Interviewer: The target is the STAS-like domain-containing protein from Pasteurella multocida: MKRKQMTNEIKIYVKDFSDDPFGRDDNDGPFNGDKFRREYLSDAFKKFDKIIVDFDGLQAFPGTSFIGSAFVGLMTIDKIPYQTILSKLEVLPKDSVYPETVKIILNTQRHLTIGRL

The starting antibody Fv, numbered sequentially along each chain, is: VH: DVQLQESGPSLVKPSQTLSLTCSVTGDSITKNFWSWIRKFPGNRLEYMGFVLFIIYIHYNPSLKSRISITRDTSKNQYYLDLNSVTTEDTATYYCANMSTPYWGQGTLVTVSA VL: DIVLTQSPATLSVTPGNSVSLSCRASQSVSNSLHWYQQKSHESPRLLIKYAKKLQSGIPSRFSGSGSGTDFTLSINSVETEDFGMYFCQQHRTVNFTFGGGTKLEIK

Predicted starting complex, target first:
């Protein structure tokens, strides 16, 4: 086995995209989950071994529509396998609602990764 | 508009199970998180637990051995069961969506023999 | 659990004067703190979210400040409708907790 590079990571602060993000797509508002995925997540998952997404410092809870569009879209639009997302993604703050929210949303929709039967 | 309404008995005997229903109109309980909160005599508030996206359920650790939160998406309702109640469980119980937020009117439950 | 300590327990004020209510957390909650008002026989009402952001529909005489462990709710020129209970609530962790409350009453 070849040695893995353990320093190829990116940390993405959601507040750098917007401190008040919400919604699924452009129909809901300008700082939506689909746009966050396109602008911050899609390329990161291609280029980095570890992607840290930090929700700290927002001025509002972004809602499950934002989170769903951002993270499920990695599977349905960017065609990234569920297991790949799990292996690369870390969500912060660790003791907040966000890690479990993202995990549940991804797990619920994981069947979309390999083609639905 | 979103509305939440608590319903259930107003009097429960010690050692029994307190069971409440939250009926939600104007939004689907499959979205966001839905909570139970209670206010004791003397105005202390306690967050009892929540269900998120109908799948993740979190309970206040102080209640973990006694509490259950369940839901029925076909009725757009979610539920609180609190086992083995004592007079210390006398409180006004609220259901709430904490995102917007929306709160029910609250229902007083008295625990007494 | 994160304990939120509110002080004072009771605050008496003449309408027109300004007040500040304190909430201190037992450990850092960053900006993950809400302020609620509850009047007699009413459900709690969100005033300030994320320490400093005024909720839609709340009068601008309300403001919040602080981060980490020390938070303040300020009311400029208290009006008679402002009397009641005020609670802070942290949402940094999944074990959401409320402060013990401050009763704002007429002097």
């Amino acid at each position: 086995m070849k040695r893995k590079q353990m320093t190829n990571e990116i940390k993405i602060y959601v507040k750098d995209f917007s401190d008040d993000p919400f919604g699924r797509d452009d129909n809901d508002g300008p700082f939506n989950g689909d746009k966050f995925r396109r602008e911050y997540l899609s390329d990161a998952f291609k280029k980095f071994d570890k992607i840290i997404v930090d929700f700290d410092g927002l001025q509002a809870f972004p809602g499950t529509s934002f989170i769903g569009s951002a993270f499920v879209g990695l599977m349905t639009i960017d065609k990234i396998p569920y297991q790949t997302i799990l292996s690369k993604l870390e969500v912060l703050p660790k003791d907040s609602v966000y890690p479990e929210t993202v995990k549940i949303i991804l797990n619920t929709q994981r069947h979309l990764t390999i083609g639905r039967l | 508009d979103v509305q939440l309404q608590e319903s259930g008995p107003s009097l429960v005997k010690p050692s029994q199970t307190l069971s409440l229903t939250c009926s939600v109109t104007g939004d689907s309980i499959t979205k966001n998180f839905w909570s139970w909160i209670r206010k004791f005599p003397g105005n202390r508030l306690e967050y009892m637990g929540f269900v998120l996206f109908i799948i993740y359920i979190h309970y206040n650790p102080s209640l973990k051995s006694r509490i259950s939160i369940t839901r029925d998406t076909s009725k757009n309702q979610y539920y609180l069961d609190l086992n083995s109640v004592t007079t210390e469980d006398t409180a006004t119980y609220y259901c709430a969506n904490m995102s917007t937020p929306y709160w029910g009117q609250g229902t007083l439950v008295t625990v007494s023999a | 659990d994160i304990v939120l300590t509110q002080s004072p327990a009771t605050l008496s004020v003449t309408p027109g004067n300004s007040v500040s209510l304190s909430c201190r957390a037992s450990q850092s909650v960053s900006n993950s703190l809400h302020w609620y008002q509850q009047k007699s026989h009413e459900s709690p009402r969100l005033l300030i979210k994320y320490a400093k952001k005024l909720q839609s529909g709340i009068p601008s005489r309300f403001s919040g400040s602080g981060s980490g462990t020390d938070f303040t709710l300020s009311i400029n020129s208290v009006e008679t409708e402002d009397f009641g209970m005020y609670f802070c609530q942290q949402h940094r962790t999944v074990n959401f907790t409320f402060g013990g409350g401050t009763k704002l009453e007429i002097k």

Designer: All structures and binding effects here are computed predictions rather than laboratory measurements.

Interviewer: Is the light-chain Val94→Lys variant predicted to bind more poorly than the starting design?

Designer: No, better, and it becomes the incumbent. This CDR-L3 position keeps its backbone hydrogen bond with target Asp95 and its packing on Val97, while lysine also reaches Ser96. The longer side chain probably helps by covering more surface.

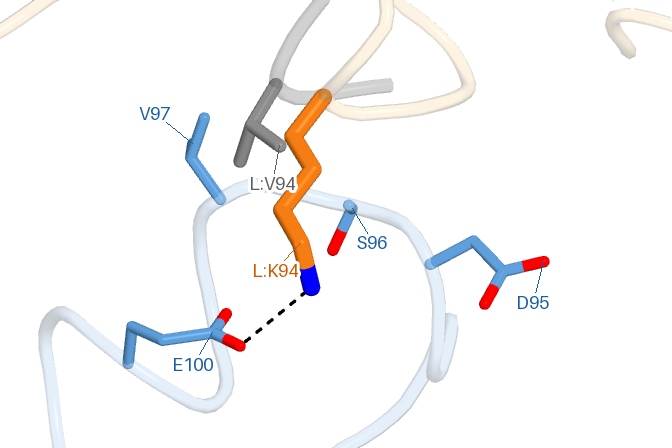
Light-chain Val94→Lys near target Asp95, Ser96, Val97 and Glu100, with the old side chain gray, the new one orange and the target's residues blue. In every panel, a dashed line is a polar contact in that particular model; the text counts only contacts that most of the models share.

Interviewer: Is light-chain Lys94→Gln favourable for binding?

Designer: No, it is predicted to be highly unfavourable, so lysine stays. The antibody no longer has a reliable placement on the target. Lost positive charge can hardly be the whole reason, since uncharged valine was tolerated, and the contacts leave this unexplained.

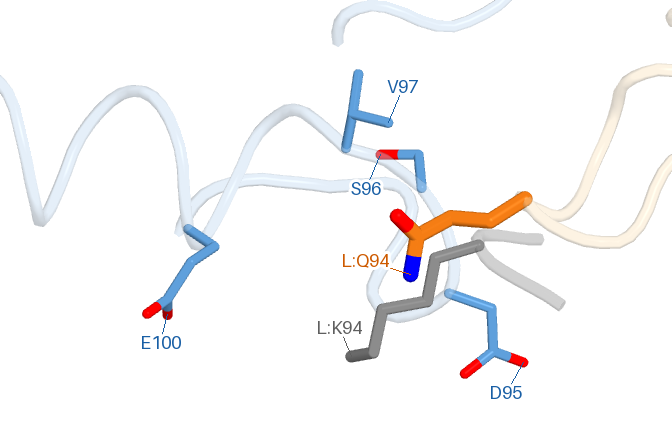
Light-chain Lys94→Gln near target Asp95, Ser96, Val97 and Glu100.

Interviewer: Is the interaction likely to be reinforced by light-chain Ser30→Gln?

Designer: No, the prediction is that it is undermined. This CDR-L1 serine hydrogen-bonds to target Asp56, whereas glutamine only rests against it. The short hydroxyl side chain seems better placed to meet the carboxylate.

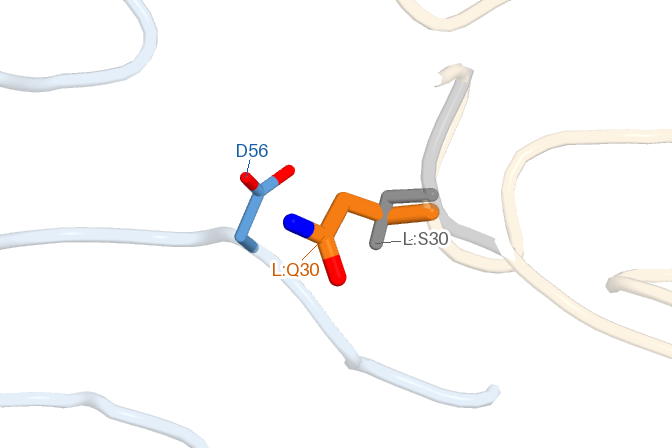
Light-chain Ser30→Gln beside target Asp56.

Interviewer: Is the binder improved by light-chain Tyr50→Glu?

Designer: It appears not; predicted binding worsens sharply. This CDR-L2 tyrosine lies across target Leu58, Gln59 and Ala60 and hydrogen-bonds to the backbone of Phe61. With glutamate, no dependable complex emerges, plausibly because a carboxylate cannot replace the ring's broad surface and is costly to bury.

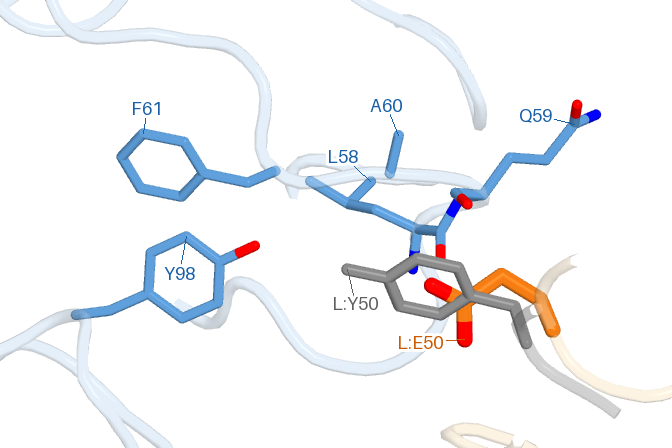
Light-chain Tyr50→Glu near target Leu58, Gln59, Ala60, Phe61 and Tyr98.

Interviewer: Is the heavy-chain Tyr56→Lys variant a poorer binder than the incumbent?

Designer: Yes, it is predicted to be far poorer. Tyrosine, in CDR-H2, packs against Glu100 and Ile104 on a target helix. With lysine the binding arrangement becomes uncertain, suggesting that the ring's packing matters.

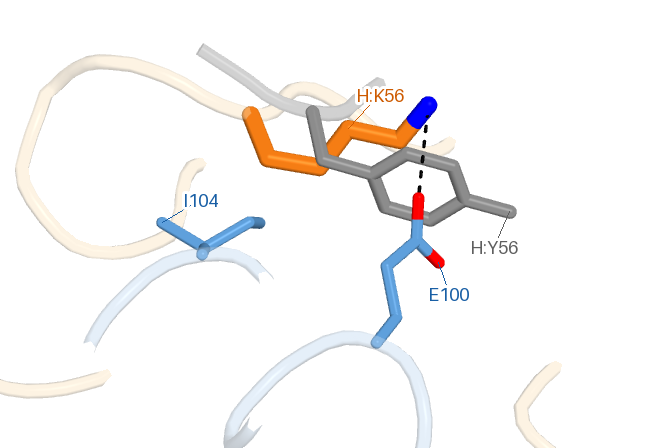
Heavy-chain Tyr56→Lys beside target Glu100 and Ile104.

Interviewer: Is heavy-chain Tyr56→Lys favourable together with light-chain Lys53→Arg?

Designer: No, the pair is predicted to be unfavourable. Heavy-chain Lys56 touches target Glu100 and Ile104 and forms a salt bridge with Glu100. Light-chain Arg53, in CDR-L2, preserves lysine's salt bridge to target Asp20 and its packing on Gln59. The setback is smaller than with Lys56 alone, so arginine may partly compensate.

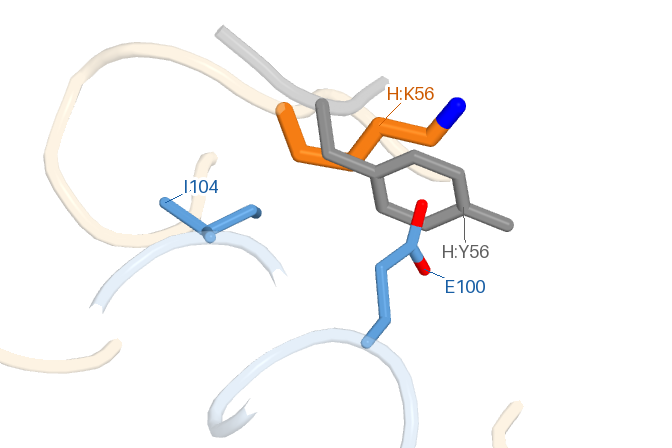
Heavy-chain Tyr56→Lys, from the paired variant, beside target Glu100 and Ile104.

Interviewer: Are heavy-chain Phe50→His and light-chain Asn31→His likely to reinforce the interaction?

Designer: No, they are expected to undermine it severely. Heavy-chain Phe50 only grazes target Val97, while light-chain Asn31 packs on Gly57 and hydrogen-bonds to the Leu58 backbone. The variant has no convincing bound position. A histidine ring might disturb that close backbone contact, but neither substitution can be blamed individually.

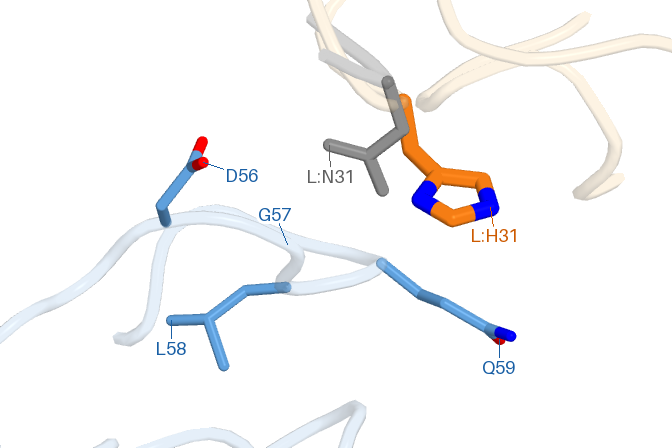
Light-chain Asn31→His near target Asp56, Gly57, Leu58 and Gln59.

Interviewer: Is the binder improved by light-chain Arg92→Tyr?

Designer: It appears not; predicted binding hardly changes, and the incumbent stays. Either side chain at this CDR-L3 position packs on target Pro93. Heavy-chain Ile55 gains contact with target Ile104, without evident benefit.

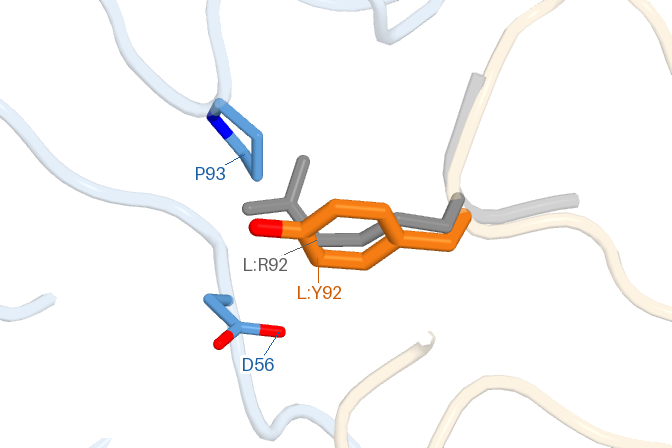
Light-chain Arg92→Tyr near target Asp56 and Pro93.

Interviewer: Is the heavy-chain Phe53→Leu variant a poorer binder?

Designer: No, it is predicted to be far better, and becomes the incumbent. Both residues, in CDR-H2, pack against target Thr64, Thr101, Ile104 and Ile105, and light-chain Phe96 actually loosens its contact with Val97. The contacts therefore don't explain the gain. Perhaps a smaller, branched side chain fits this largely hydrophobic patch more comfortably than a rigid ring.

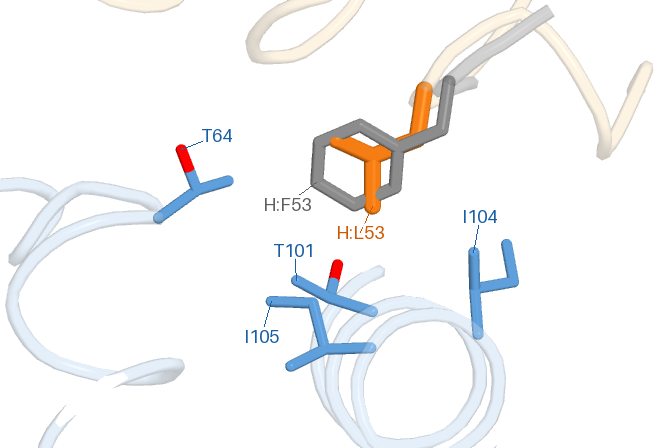
Heavy-chain Phe53→Leu among target Thr64, Thr101, Ile104 and Ile105.

Interviewer: Are heavy-chain Ser99→Tyr and light-chain Phe96→Thr favourable together?

Designer: No, they are predicted to be unfavourable. In CDR-H3, tyrosine packs on target Phe61, which serine only brushed, while light-chain Thr96 gives up a marginal contact with Val97. Heavy-chain Phe33 gains target Phe61 and Val97, and light-chain Arg92 pairs with Asp95. However, heavy-chain Leu52 loses target Glu100, and Leu53 loses Thr101 and Ile104. Together, the substitutions may draw CDR-H2 away from the helix.

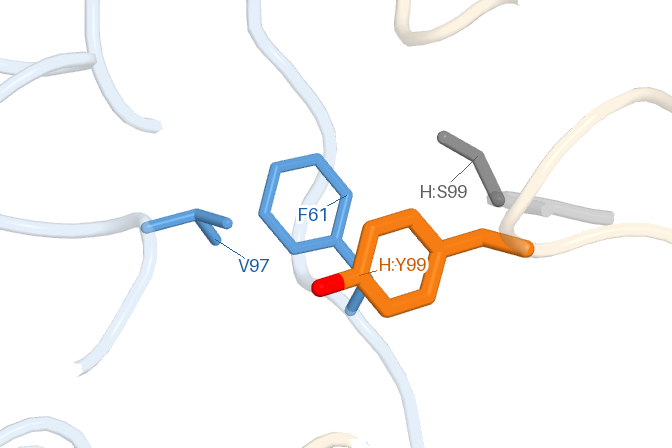
Heavy-chain Ser99→Tyr near target Phe61 and Val97.

Interviewer: With heavy-chain Leu53 in place, is light-chain Arg92→Tyr likely to reinforce the interaction?

Designer: No, it is expected to leave it much as it is, so the incumbent stands. Here arginine has a salt bridge to target Asp56, which tyrosine gives up while still packing on Pro93. That charge pair appears dispensable.

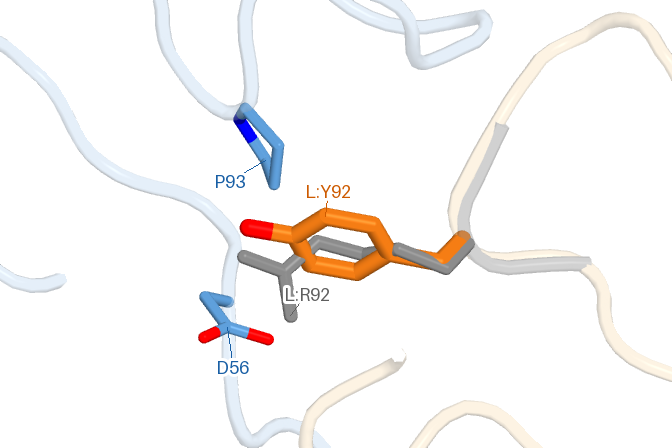
Light-chain Arg92→Tyr, in the heavy-chain Leu53 background, near target Asp56 and Pro93.

Interviewer: Is the binder improved by heavy-chain Tyr56→Asn with light-chain Tyr50→Ala?

Designer: It appears not; predicted binding worsens. Heavy-chain Asn56 touches target Glu100, as tyrosine does here, and also Ile104. Light-chain Ala50 retains only Gln59, losing Leu58, Ala60 and the hydrogen bond to Phe61. Heavy-chain Leu52 and Leu53 also lose helix contacts. Gains elsewhere, including heavy-chain Asn32 with target Thr64 and Phe33 with Phe61, apparently fail to compensate, though each substitution's share is unclear.

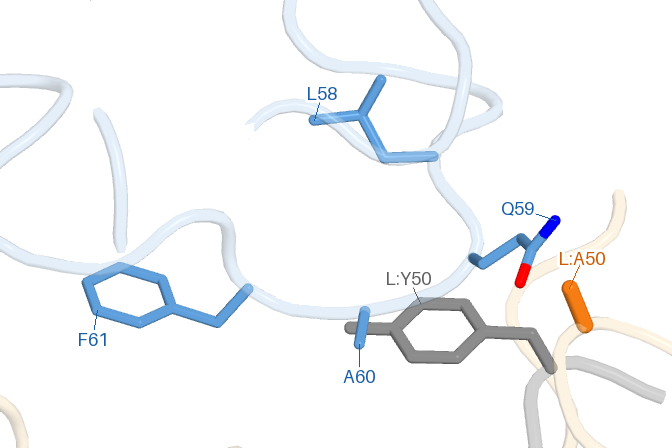
Light-chain Tyr50→Ala near target Leu58, Gln59, Ala60 and Phe61.

Interviewer: Is a variant with light-chain Lys53→Arg and Arg92→Tyr a poorer binder?

Designer: No, it is predicted to be better, and both substitutions carry forward. Arg53 keeps the salt bridge to target Asp20, and adds packing on Gln59 and a hydrogen bond to its backbone. Tyr92 again loses Asp56 and keeps Pro93. In the heavy chain, Asn32 gains a hydrogen bond with target Thr64, Phe33 meets Phe61, and Ile55 meets Ile104. Because Tyr92 alone is neutral, arginine, with its extra hydrogen-bond donors, is the likelier contributor, though the two may cooperate.

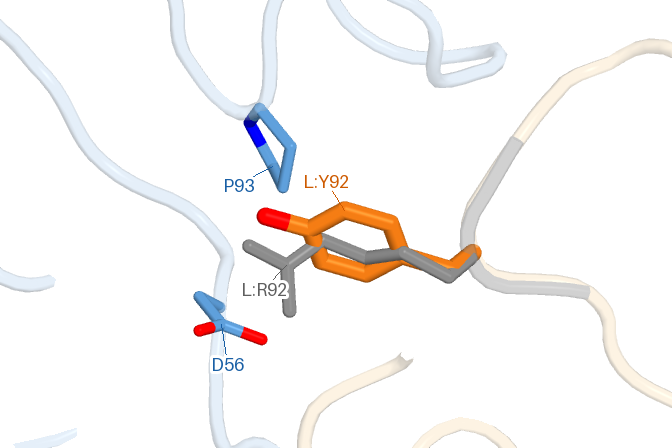
Light-chain Arg92→Tyr, from the paired variant, near target Asp56 and Pro93.

Interviewer: Is heavy-chain Tyr56→Lys favourable in this incumbent?

Designer: No, it is predicted to be strongly unfavourable. Lysine forms a salt bridge with target Glu100 but loses tyrosine's packing on Ile104. Heavy-chain Asn32 and Phe33 also lose their hydrogen bonding to Thr64 and packing on Phe61, respectively. Across the lysine variants, charge pairing seems a poor replacement for the ring.

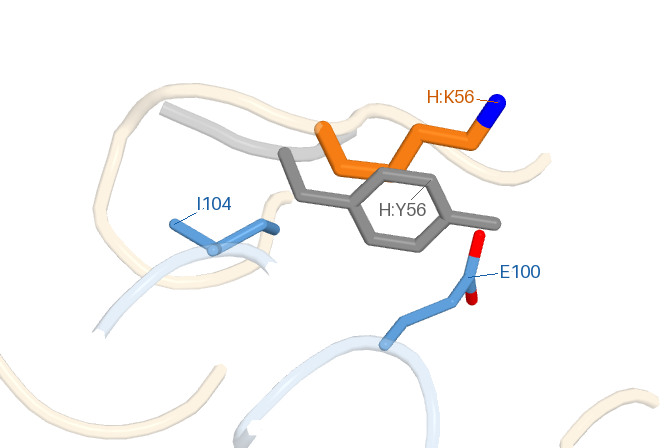
Heavy-chain Tyr56→Lys, in the light-chain Arg53 and Tyr92 background, beside target Glu100 and Ile104.

Interviewer: Is heavy-chain Ser99→Arg likely to reinforce the interaction?

Designer: No, it is expected to undermine it. Arginine keeps serine's contact with target Phe61 and reaches Gly63, but heavy-chain Asn32 loses its backbone hydrogen bond to Thr64, and Phe33 leaves Phe61. As with tyrosine here, added bulk may displace neighbouring contacts.

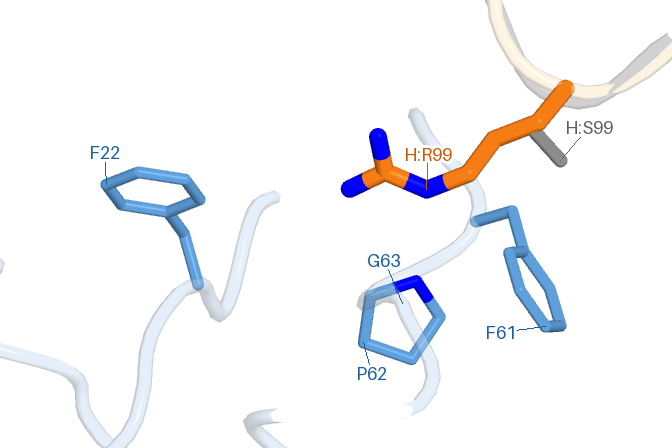
Heavy-chain Ser99→Arg near target Phe22, Phe61, Pro62 and Gly63.

Interviewer: Which design comes out best overall?

Designer: The one with heavy-chain Phe53→Leu and light-chain Lys53→Arg, Arg92→Tyr and Val94→Lys. It has a confidently modelled interface and is predicted to bind far better than the start. Its sequence is: VH: DVQLQESGPSLVKPSQTLSLTCSVTGDSITKNFWSWIRKFPGNRLEYMGFVLLIIYIHYNPSLKSRISITRDTSKNQYYLDLNSVTTEDTATYYCANMSTPYWGQGTLVTVSA VL: DIVLTQSPATLSVTPGNSVSLSCRASQSVSNSLHWYQQKSHESPRLLIKYAKRLQSGIPSRFSGSGSGTDFTLSINSVETEDFGMYFCQQHYTKNFTFGGGTKLEIK

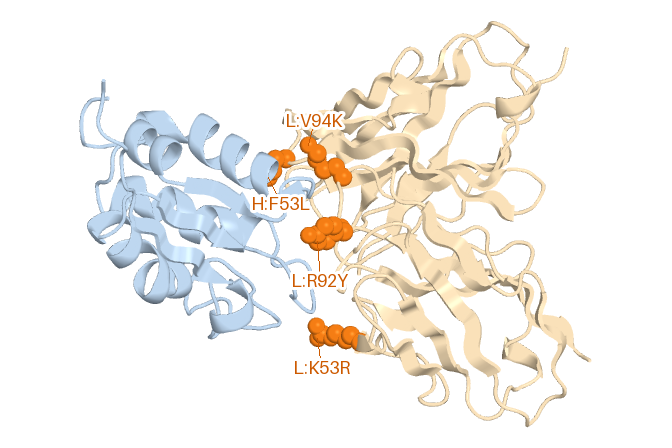
The final complex, with the target pale blue, the binder pale orange and side chains that differ from the start as orange spheres.

Interviewer: What does this target want from a binder?

Designer: The predictions favour hydrophobic packing on the target helix bearing Ile104 and Ile105, with leucine at heavy-chain 53 and tyrosine at 56. Along the target loop from Asp56 to Phe61, they favour light-chain Ser30 and Asn31 for hydrogen bonds, Tyr50 for broad packing, and probably Arg53 for bridging Asp20 and Gln59. Light-chain 94 does best with lysine against target Ser96 and Val97, while 92 accepts arginine or tyrosine. Heavy-chain 99 seems best kept small beside target Phe61.

They argue against glutamine at light-chain 30 or 94, against replacing the tyrosines at light-chain 50 and heavy-chain 56 with charged residues, and against gaining a local contact at the expense of the surrounding ones.